Side-chain chemistry of a minibinder against a bacterial PIN domain protein

How does a small protein grip a surface where greasy side chains lie right beside charged ones? Burying hydrocarbon is generally favorable, but taking water away from a charge is costly unless a partner replaces it. A largely helical site on a bacterial PIN domain-containing protein posed that problem for a 70-residue minibinder. Nothing was measured in the lab: the structures and the effect of each change were all computed.

The target sequence was: MPGLSVVLDTSVLVLGLAYPASIPGHIINAWRQSALNVVLSHYILDEMIRVLPRLSRIQMTPAEIRDLANSFMFLADVVEPQGSQDSNLRDSGDQPVLLTLITAQTDYLVTGDKDLLALARDYPIVTPAEFWSRHGE

The starting binder was: RRKKRRRYKKRFKKYVKKYEKKHGDPSGFDYRDFARATVRDPESSPFAQAVYNAAKNPKNSILYNFLLGD

This is the structural model for those sequences.
Amino acid sequence: MPGLSVVLDTSVLVLGLAYPASIPGHIINAWRQSALNVVLSHYILDEMIRVLPRLSRIQMTPAEIRDLANSFMFLADVVEPQGSQDSNLRDSGDQPVLLTLITAQTDYLVTGDKDLLALARDYPIVTPAEFWSRHGE
Amino acid sequence: RRKKRRRYKKRFKKYVKKYEKKHGDPSGFDYRDFARATVRDPESSPFAQAVYNAAKNPKNSILYNFLLGD
Repeated sequence: MPGLSVVLDTSVLVLGLAYPASIPGHIINAWRQSALNVVLSHYILDEMIRVLPRLSRIQMTPAEIRDLANSFMFLADVVEPQGSQDSNLRDSGDQPVLLTLITAQTDYLVTGDKDLLALARDYPIVTPAEFWSRHGE
Repeated sequence: RRKKRRRYKKRFKKYVKKYEKKHGDPSGFDYRDFARATVRDPESSPFAQAVYNAAKNPKNSILYNFLLGD
């Protein structure tokens, strides 16, 4: 999978951190091994910061969450979503994630979100399982 | 300010390019070797500070495992 670029949505980041043996966890580990180029936006990072403290399995202090976010900002390419919203995307909260994919023109957006996946005919949007089946070990 | 972050990220990219020249591609580069080398200067960037703080955490914490874990 060298040279592949992906946008990871918030749920993939959070589940990958919480469950290292899961498919999202394997994707995070591929990122740690420099096997993937990961693109994020401040929207995705801010959402991760809000979600992480709500999960009992994630036992991190606010300072640790800040350090993790700063590390992700260093290791990923961070882009700002630009362009027009897609009216076929039902959940307006998902628009910044879709725009991150469009702005970055990555090979994939990896997500479990059904509203985003409904657009898979028009955009390279895949589940973690589909991504890993194609490019994982 | 953000000048320290930009300069530090430039040094990191230089490290990756050095590795690529020596080994023919960047895919074997482990950023954790660069991170461990910078732990002595945590004020150089937010990433260096994050690595320094992670090194003080117990093994198996999420922060430690992502940044410094095997």

At the outset, the binder's fourth helix laid Ile62, Leu63, Phe66 and Leu67 against the target. Its third helix ran past target Asp67, Asn70 and Ser71, and both its first and third helices reached target Phe74. Each variant was made from the best design so far, the working design, and compared with it.

Changing binder arginine 5 to isoleucine and leucine 63 to tyrosine was predicted to impair binding severely. Arg5 had no steady contact, whereas Leu63 rested against target Glu64, Asp67 and Leu68. No reliable pose emerged. Tyrosine may have been too bulky, although the two changes were not separated.

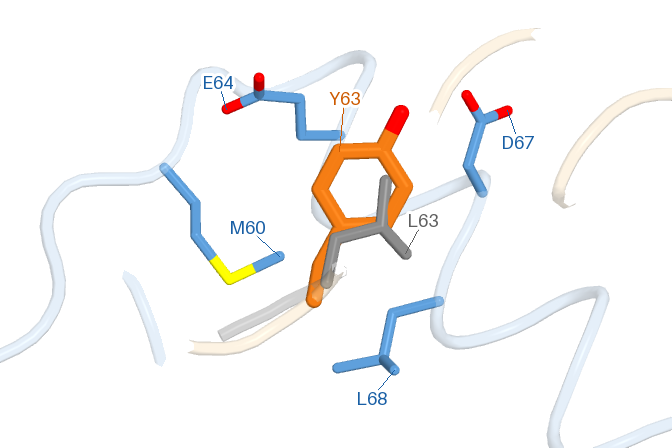
Leucine 63 to tyrosine is shown near target Glu64, Asp67 and Leu68, with the old side chain gray, the new one orange and target residues blue. These views use one predicted model apiece and draw its polar contacts as dashes; the discussion ignores those that don't recur across predictions.

The variant taking phenylalanine 66 to aspartate was annotated as strongly affinity-lowering in the prediction. The ring had nestled among target Ile28, Trp31, Arg32, Leu68, Phe72 and Leu75. The variant could not be placed with confidence, plausibly because a short carboxylate neither fills a largely hydrophobic pocket nor tolerates burial.

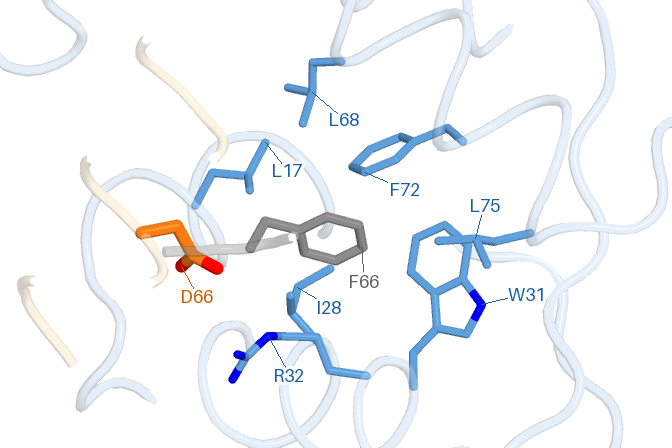
Phenylalanine 66 to aspartate is overlaid on the earlier pose, among target Ile28, Trp31, Phe72 and Leu75.

Tyrosine 31 to leucine with alanine 50 to aspartate rendered the binder far less potent in predicted binding. Tyr31 had no stable target contact, but Ala50 lay against target Asp67. Repulsion between carboxylates was a reasonable suspect, though there was no trustworthy pose to check.

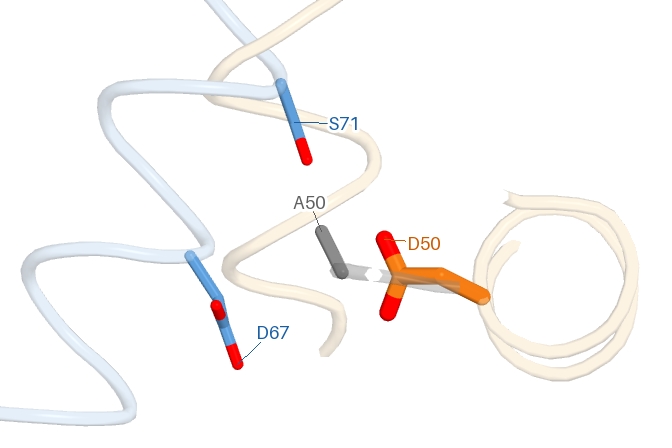
Alanine 50 to aspartate is overlaid on the earlier pose beside target Asp67 and Ser71.

For alanine 50 to asparagine, leucine 63 to asparagine and leucine 67 to serine, computed binding was much lower. Between them, the original residues had covered target Glu64, Asp67, Leu68 and Ser71. The new pose was uncertain, perhaps because so much nonpolar surface had turned polar at once.

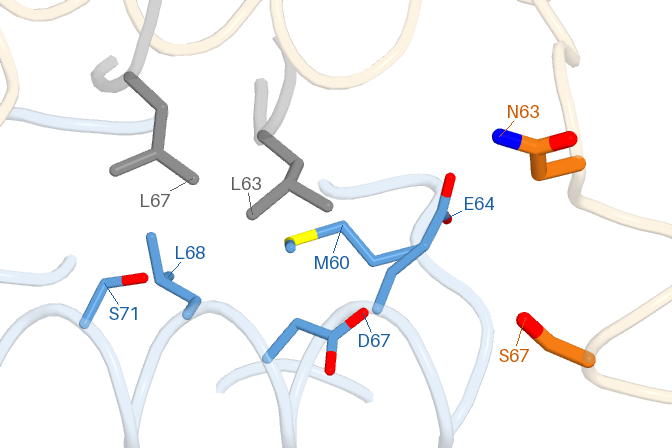
Leucine 63 to asparagine and leucine 67 to serine are overlaid on the earlier pose near target Leu68 and Ser71.

Per the model, proline 46 to asparagine, phenylalanine 66 to tyrosine and leucine 67 to tyrosine probably impaired recognition greatly. Pro46 had touched target Asn70, Leu67 had met target Ser71, and Phe66 had filled the pocket. Without a dependable pose, a buried hydroxyl or crowding by the added ring remained only possibilities.

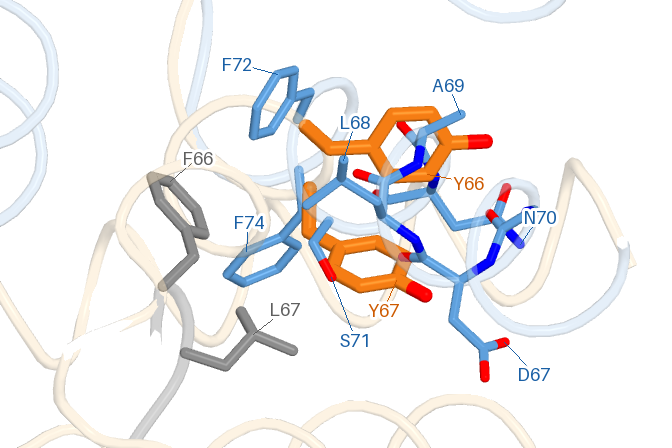
Phenylalanine 66 to tyrosine and leucine 67 to tyrosine are overlaid on the earlier pose near target Leu68, Ser71 and Phe72.

Binder arginine 32 to serine with alanine 35 to valine was expected to impair binding badly. Neither second-helix residue had steadily touched the target, and the variant had no reliable placement. The contacts did not explain the loss.

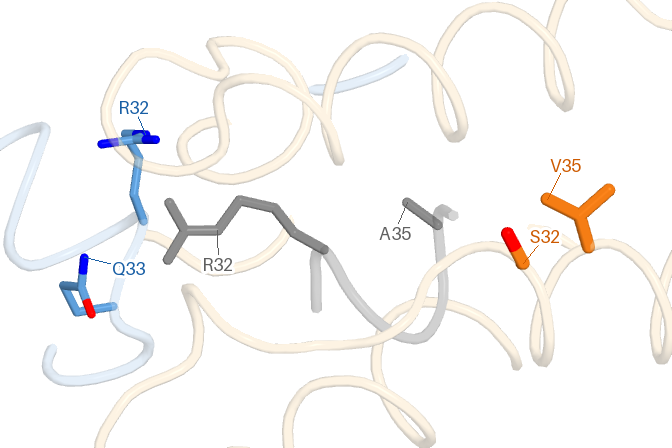
Binder arginine 32 to serine and alanine 35 to valine are overlaid on the earlier pose, with target Arg32 and Gln33.

Aspartate 70 to serine was annotated as sharply lowering predicted affinity. This terminal binder residue had only grazed target Arg32 and Gln33, yet the variant's pose was uncertain. Its negative charge may have offered a useful attraction to that arginine.

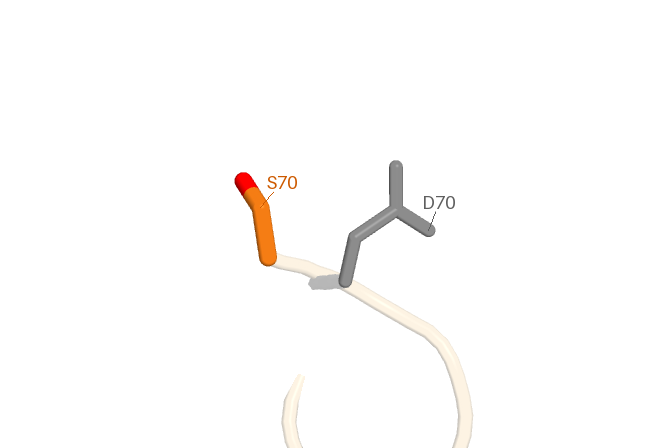
Aspartate 70 to serine is shown with no target residue near enough to draw.

Proline 26 to leucine, phenylalanine 29 to isoleucine and alanine 35 to valine rendered the binder far more potent in modelled binding. None had a steady target contact before or after, but binder Lys9 gained a hydrogen bond to target Ser34. The benefit may have come through the binder's own fold, and no single change could be credited. All three entered the working design.

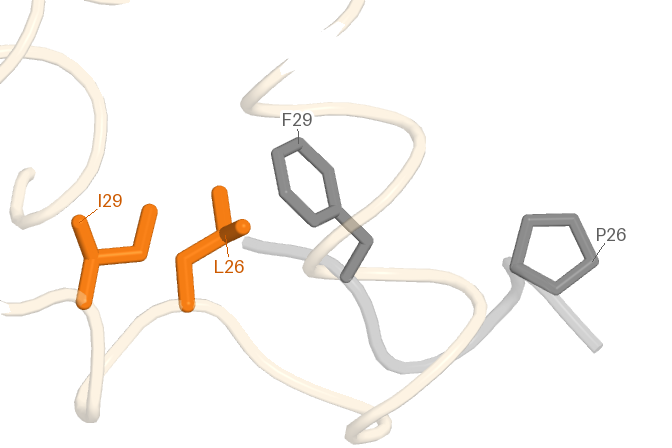
Phenylalanine 29 to isoleucine and proline 26 to leucine are shown with the old binder laid onto the new pose.

For serine 61 to lysine, predicted binding was much lower. Ser61 sat in the loop just before the binder's fourth helix, without a regular target partner. The variant could not be positioned confidently; a disturbed start to that helix was conceivable, but the contacts gave no answer.

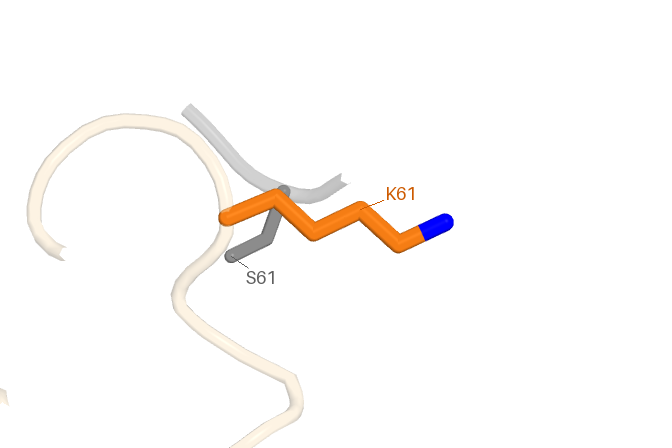
Serine 61 to lysine is shown with no target residue in drawing range.

Per the model, serine 45 to glutamine probably enhanced recognition of the target. Neither side chain made steady contact from this third-helix position, so the gain had no direct explanation, though glutamine generally suits helices better. Gln45 was carried forward.

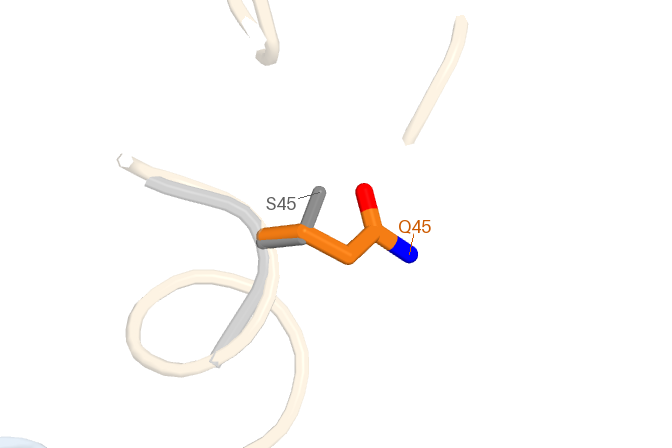
Serine 45 to glutamine appears without any nearby target residue.

Arginine 5 to phenylalanine with leucine 63 to histidine was predicted to impair binding heavily. By now, binder Arg5 lay against target Phe74 and Leu75, hydrogen-bonded to the backbone of Phe74 and Ala76, and formed a salt bridge with Asp77. Phenylalanine kept only the Leu75 contact. Binder His63 gained a hydrogen bond to target Ser71, while binder Pro46 and Phe66 lost touch with target Asn70 and Leu68, respectively. Either change could have been costly.

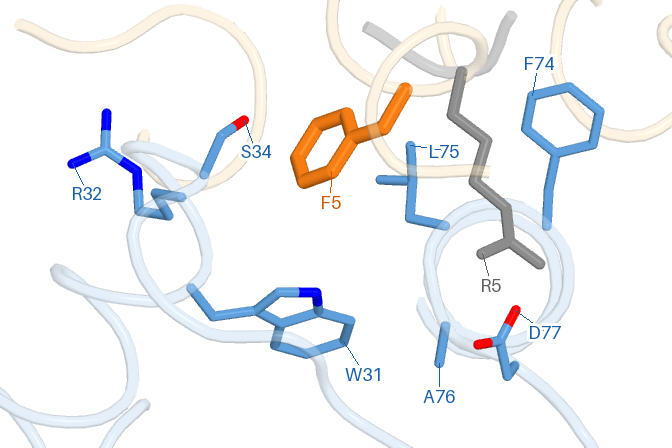
Arginine 5 to phenylalanine is shown near target Phe74, Leu75, Ala76 and Asp77.

The variant with arginine 2 to tyrosine and asparagine 65 to tryptophan was annotated as roughly preserving predicted affinity. Tyr2 still met target Asn37 but gave up the salt bridge to Asp77. Trp65 kept a backbone hydrogen bond to target Arg32 and spread over Ile28, Asn29 and Arg32, while binder Phe66 lost its own bond to that arginine and its contact with target Leu68. Gains and losses may have cancelled, and neither change was kept.

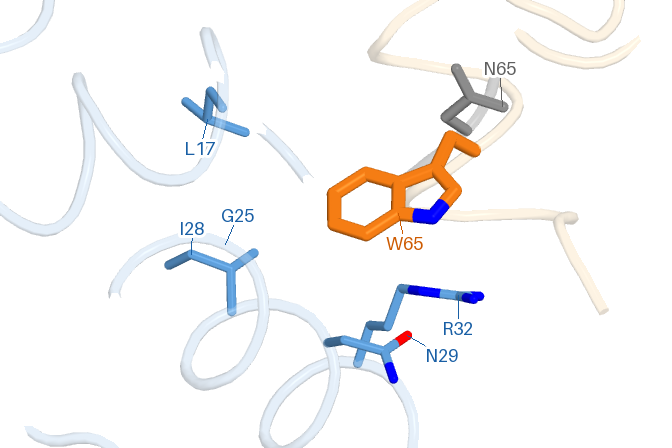
Asparagine 65 to tryptophan is shown beside target Ile28, Asn29 and Arg32.

Glutamate 43 to isoleucine with leucine 63 to histidine rendered the binder far less potent in computed binding. Position 43 merely brushed target Phe74 either way. His63 again bonded to target Ser71, and the same Pro46 and Phe66 packing contacts vanished as in the earlier histidine variant, along with binder Asn57's hydrogen bond to target Glu64. The repetition suggested that histidine unsettled its neighbors, although it was never tested alone.

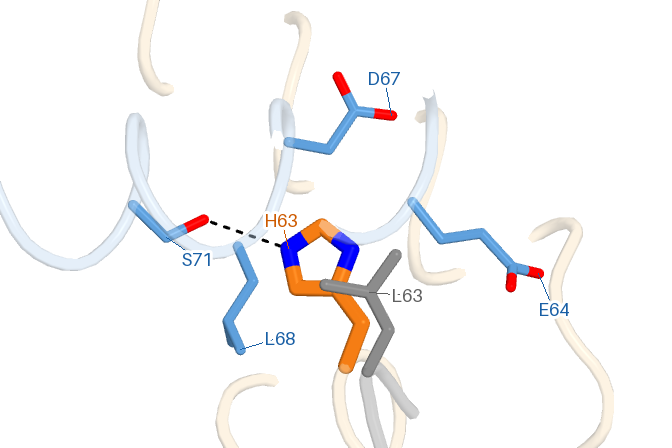
Leucine 63 to histidine is shown with target Glu64, Asp67, Leu68 and Ser71.

For glutamate 43 to aspartate, leucine 63 to glutamate and asparagine 65 to aspartate, expected binding was far lower. Glu43 had been marginal, and Asn65 had made a backbone hydrogen bond with target Arg32. No credible pose remained. The likeliest problem was a negative charge where Leu63 had leaned on target Asp67 and Leu68.

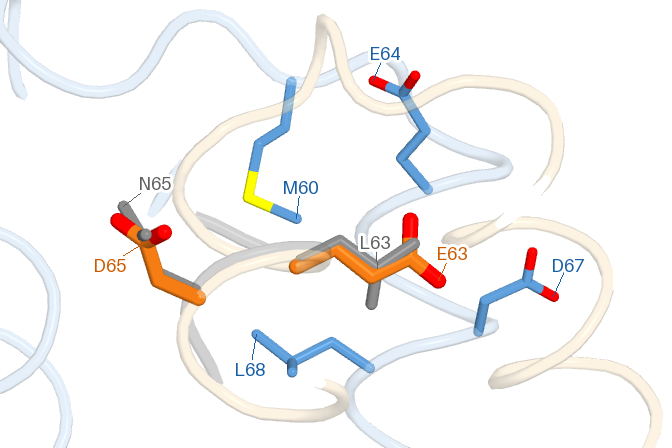
Leucine 63 to glutamate and asparagine 65 to aspartate are shown with target Glu64, Asp67 and Leu68.

Per the model, arginine 2 to leucine, arginine 6 to asparagine and leucine 67 to alanine probably impaired recognition severely. Asn6 gained a hydrogen bond to target Ser34, but Leu2 could not pair with target Asp77, and Ala67 no longer reached target Ser71. Binder Asn53, Asn57 and Phe66 also lost contacts. Since an earlier variant had tolerated losing that salt bridge, suspicion leaned toward the shortened position 67.

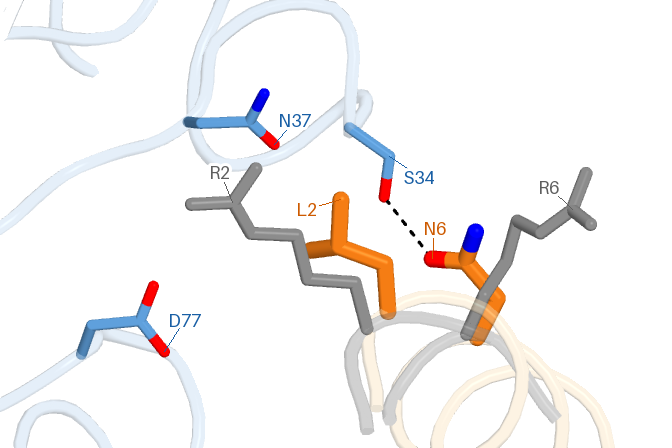
Arginine 2 to leucine and arginine 6 to asparagine are shown near target Ser34, Asn37 and Asp77.

Binder arginine 32 to alanine with alanine 48 to glutamine was predicted to improve binding. Neither position had a steady target partner, old or new. Elsewhere, binder Arg1 gained a salt bridge with target Asp77, and binder Arg6 settled against target Ser34, suggesting an indirect adjustment of the first helix. Both changes joined the working design.

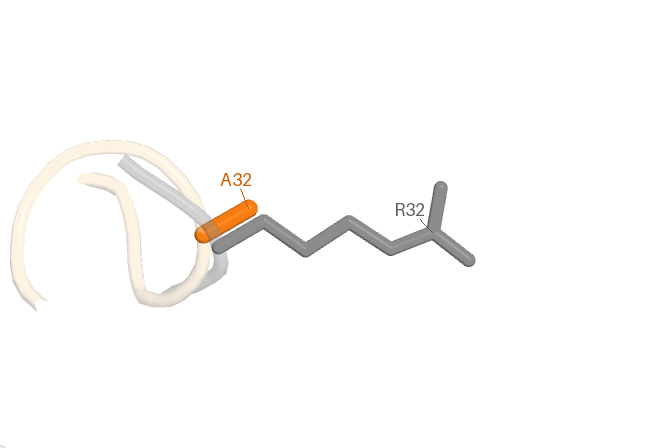
Binder arginine 32 to alanine is shown with no target residue close enough to include.

Tyrosine 8 to threonine, asparagine 57 to histidine and phenylalanine 66 to tryptophan were together annotated as strongly affinity-lowering in the model. Thr8 still touched target Phe74, while His57 met target Glu64 without the former hydrogen bond. Trp66 kept the pocket neighbors but exchanged the backbone bond to target Arg32 for a bond to Ser71, and binder Arg5 lost its bond to the backbone of target Leu75. Similar neighbors may have concealed a poorer fit, with no one change clearly responsible.

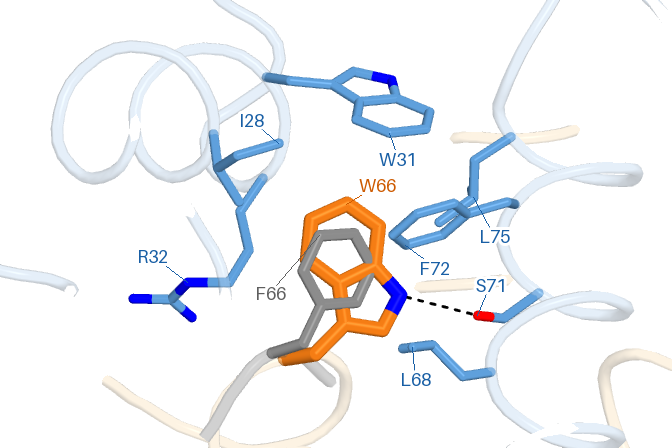
Phenylalanine 66 to tryptophan is shown among target Trp31, Arg32, Ser71 and Phe72.

Arginine 5 to aspartate, arginine 6 to methionine and tyrosine 8 to phenylalanine rendered the binder much less potent in predicted binding. Phe8 stayed on target Phe74, and Met6 added contact with target Leu75. Asp5, however, kept only a contact with target Phe74, losing arginine's backbone hydrogen bonds and its salt bridge to target Asp77, which also parted from binder Arg1. Reversing a charge beside that acid was the most plausible cause.

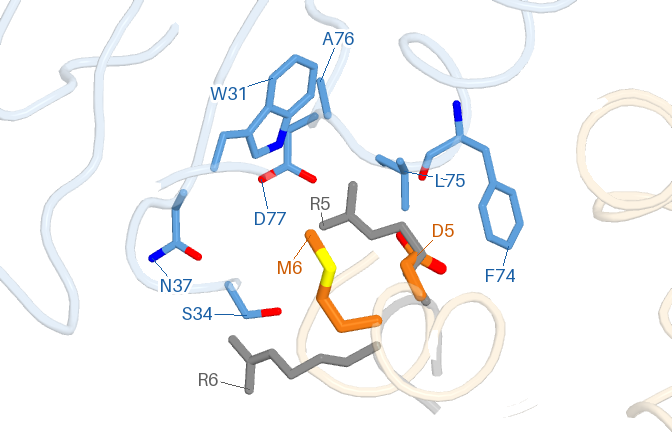
Arginine 5 to aspartate and arginine 6 to methionine are shown near target Ser34, Phe74, Leu75 and Asp77.

The best design overall carried Leu26, Ile29, Ala32, Val35, Gln45 and Gln48. Its interface was modelled with confidence, and it was predicted to bind far better than the start.

Its sequence was: RRKKRRRYKKRFKKYVKKYEKKHGDLSGIDYADFVRATVRDPESQPFQQAVYNAAKNPKNSILYNFLLGD

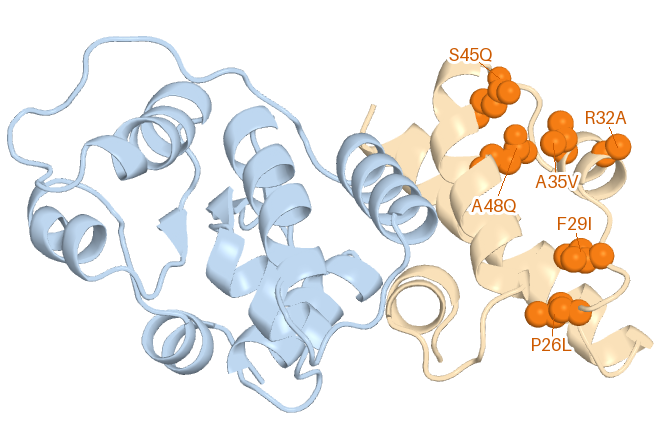
The final complex is shown with the target pale blue, the binder pale orange and the side chains that differ from the start as orange spheres.

What, then, did this target want? The predictions favored a nonpolar face on the binder's fourth helix: phenylalanine at 66 in the pocket around target Trp31 and Phe72, leucines at 63 and 67, and the untested Ile62 against target Leu17, Ile58 and Met60. Alongside, binder Phe47 and Tyr8 covered target Phe74, a small Ala50 sat against target Asp67, and binder Asn53 and Asn57 hydrogen-bonded to target Asp67 and Glu64. At the edges, the predictions favored complementary charge, with binder arginines, particularly Arg5, facing target Asp77, and binder Asp70 facing target Arg32.

They disfavored variants that made the core residues polar or changed their size, put acids beside target acids, or placed lysine at binder position 61, though much of that evidence came from combined changes. Every predicted gain came from keeping the contact residues and changing positions that had no steady contact with the target.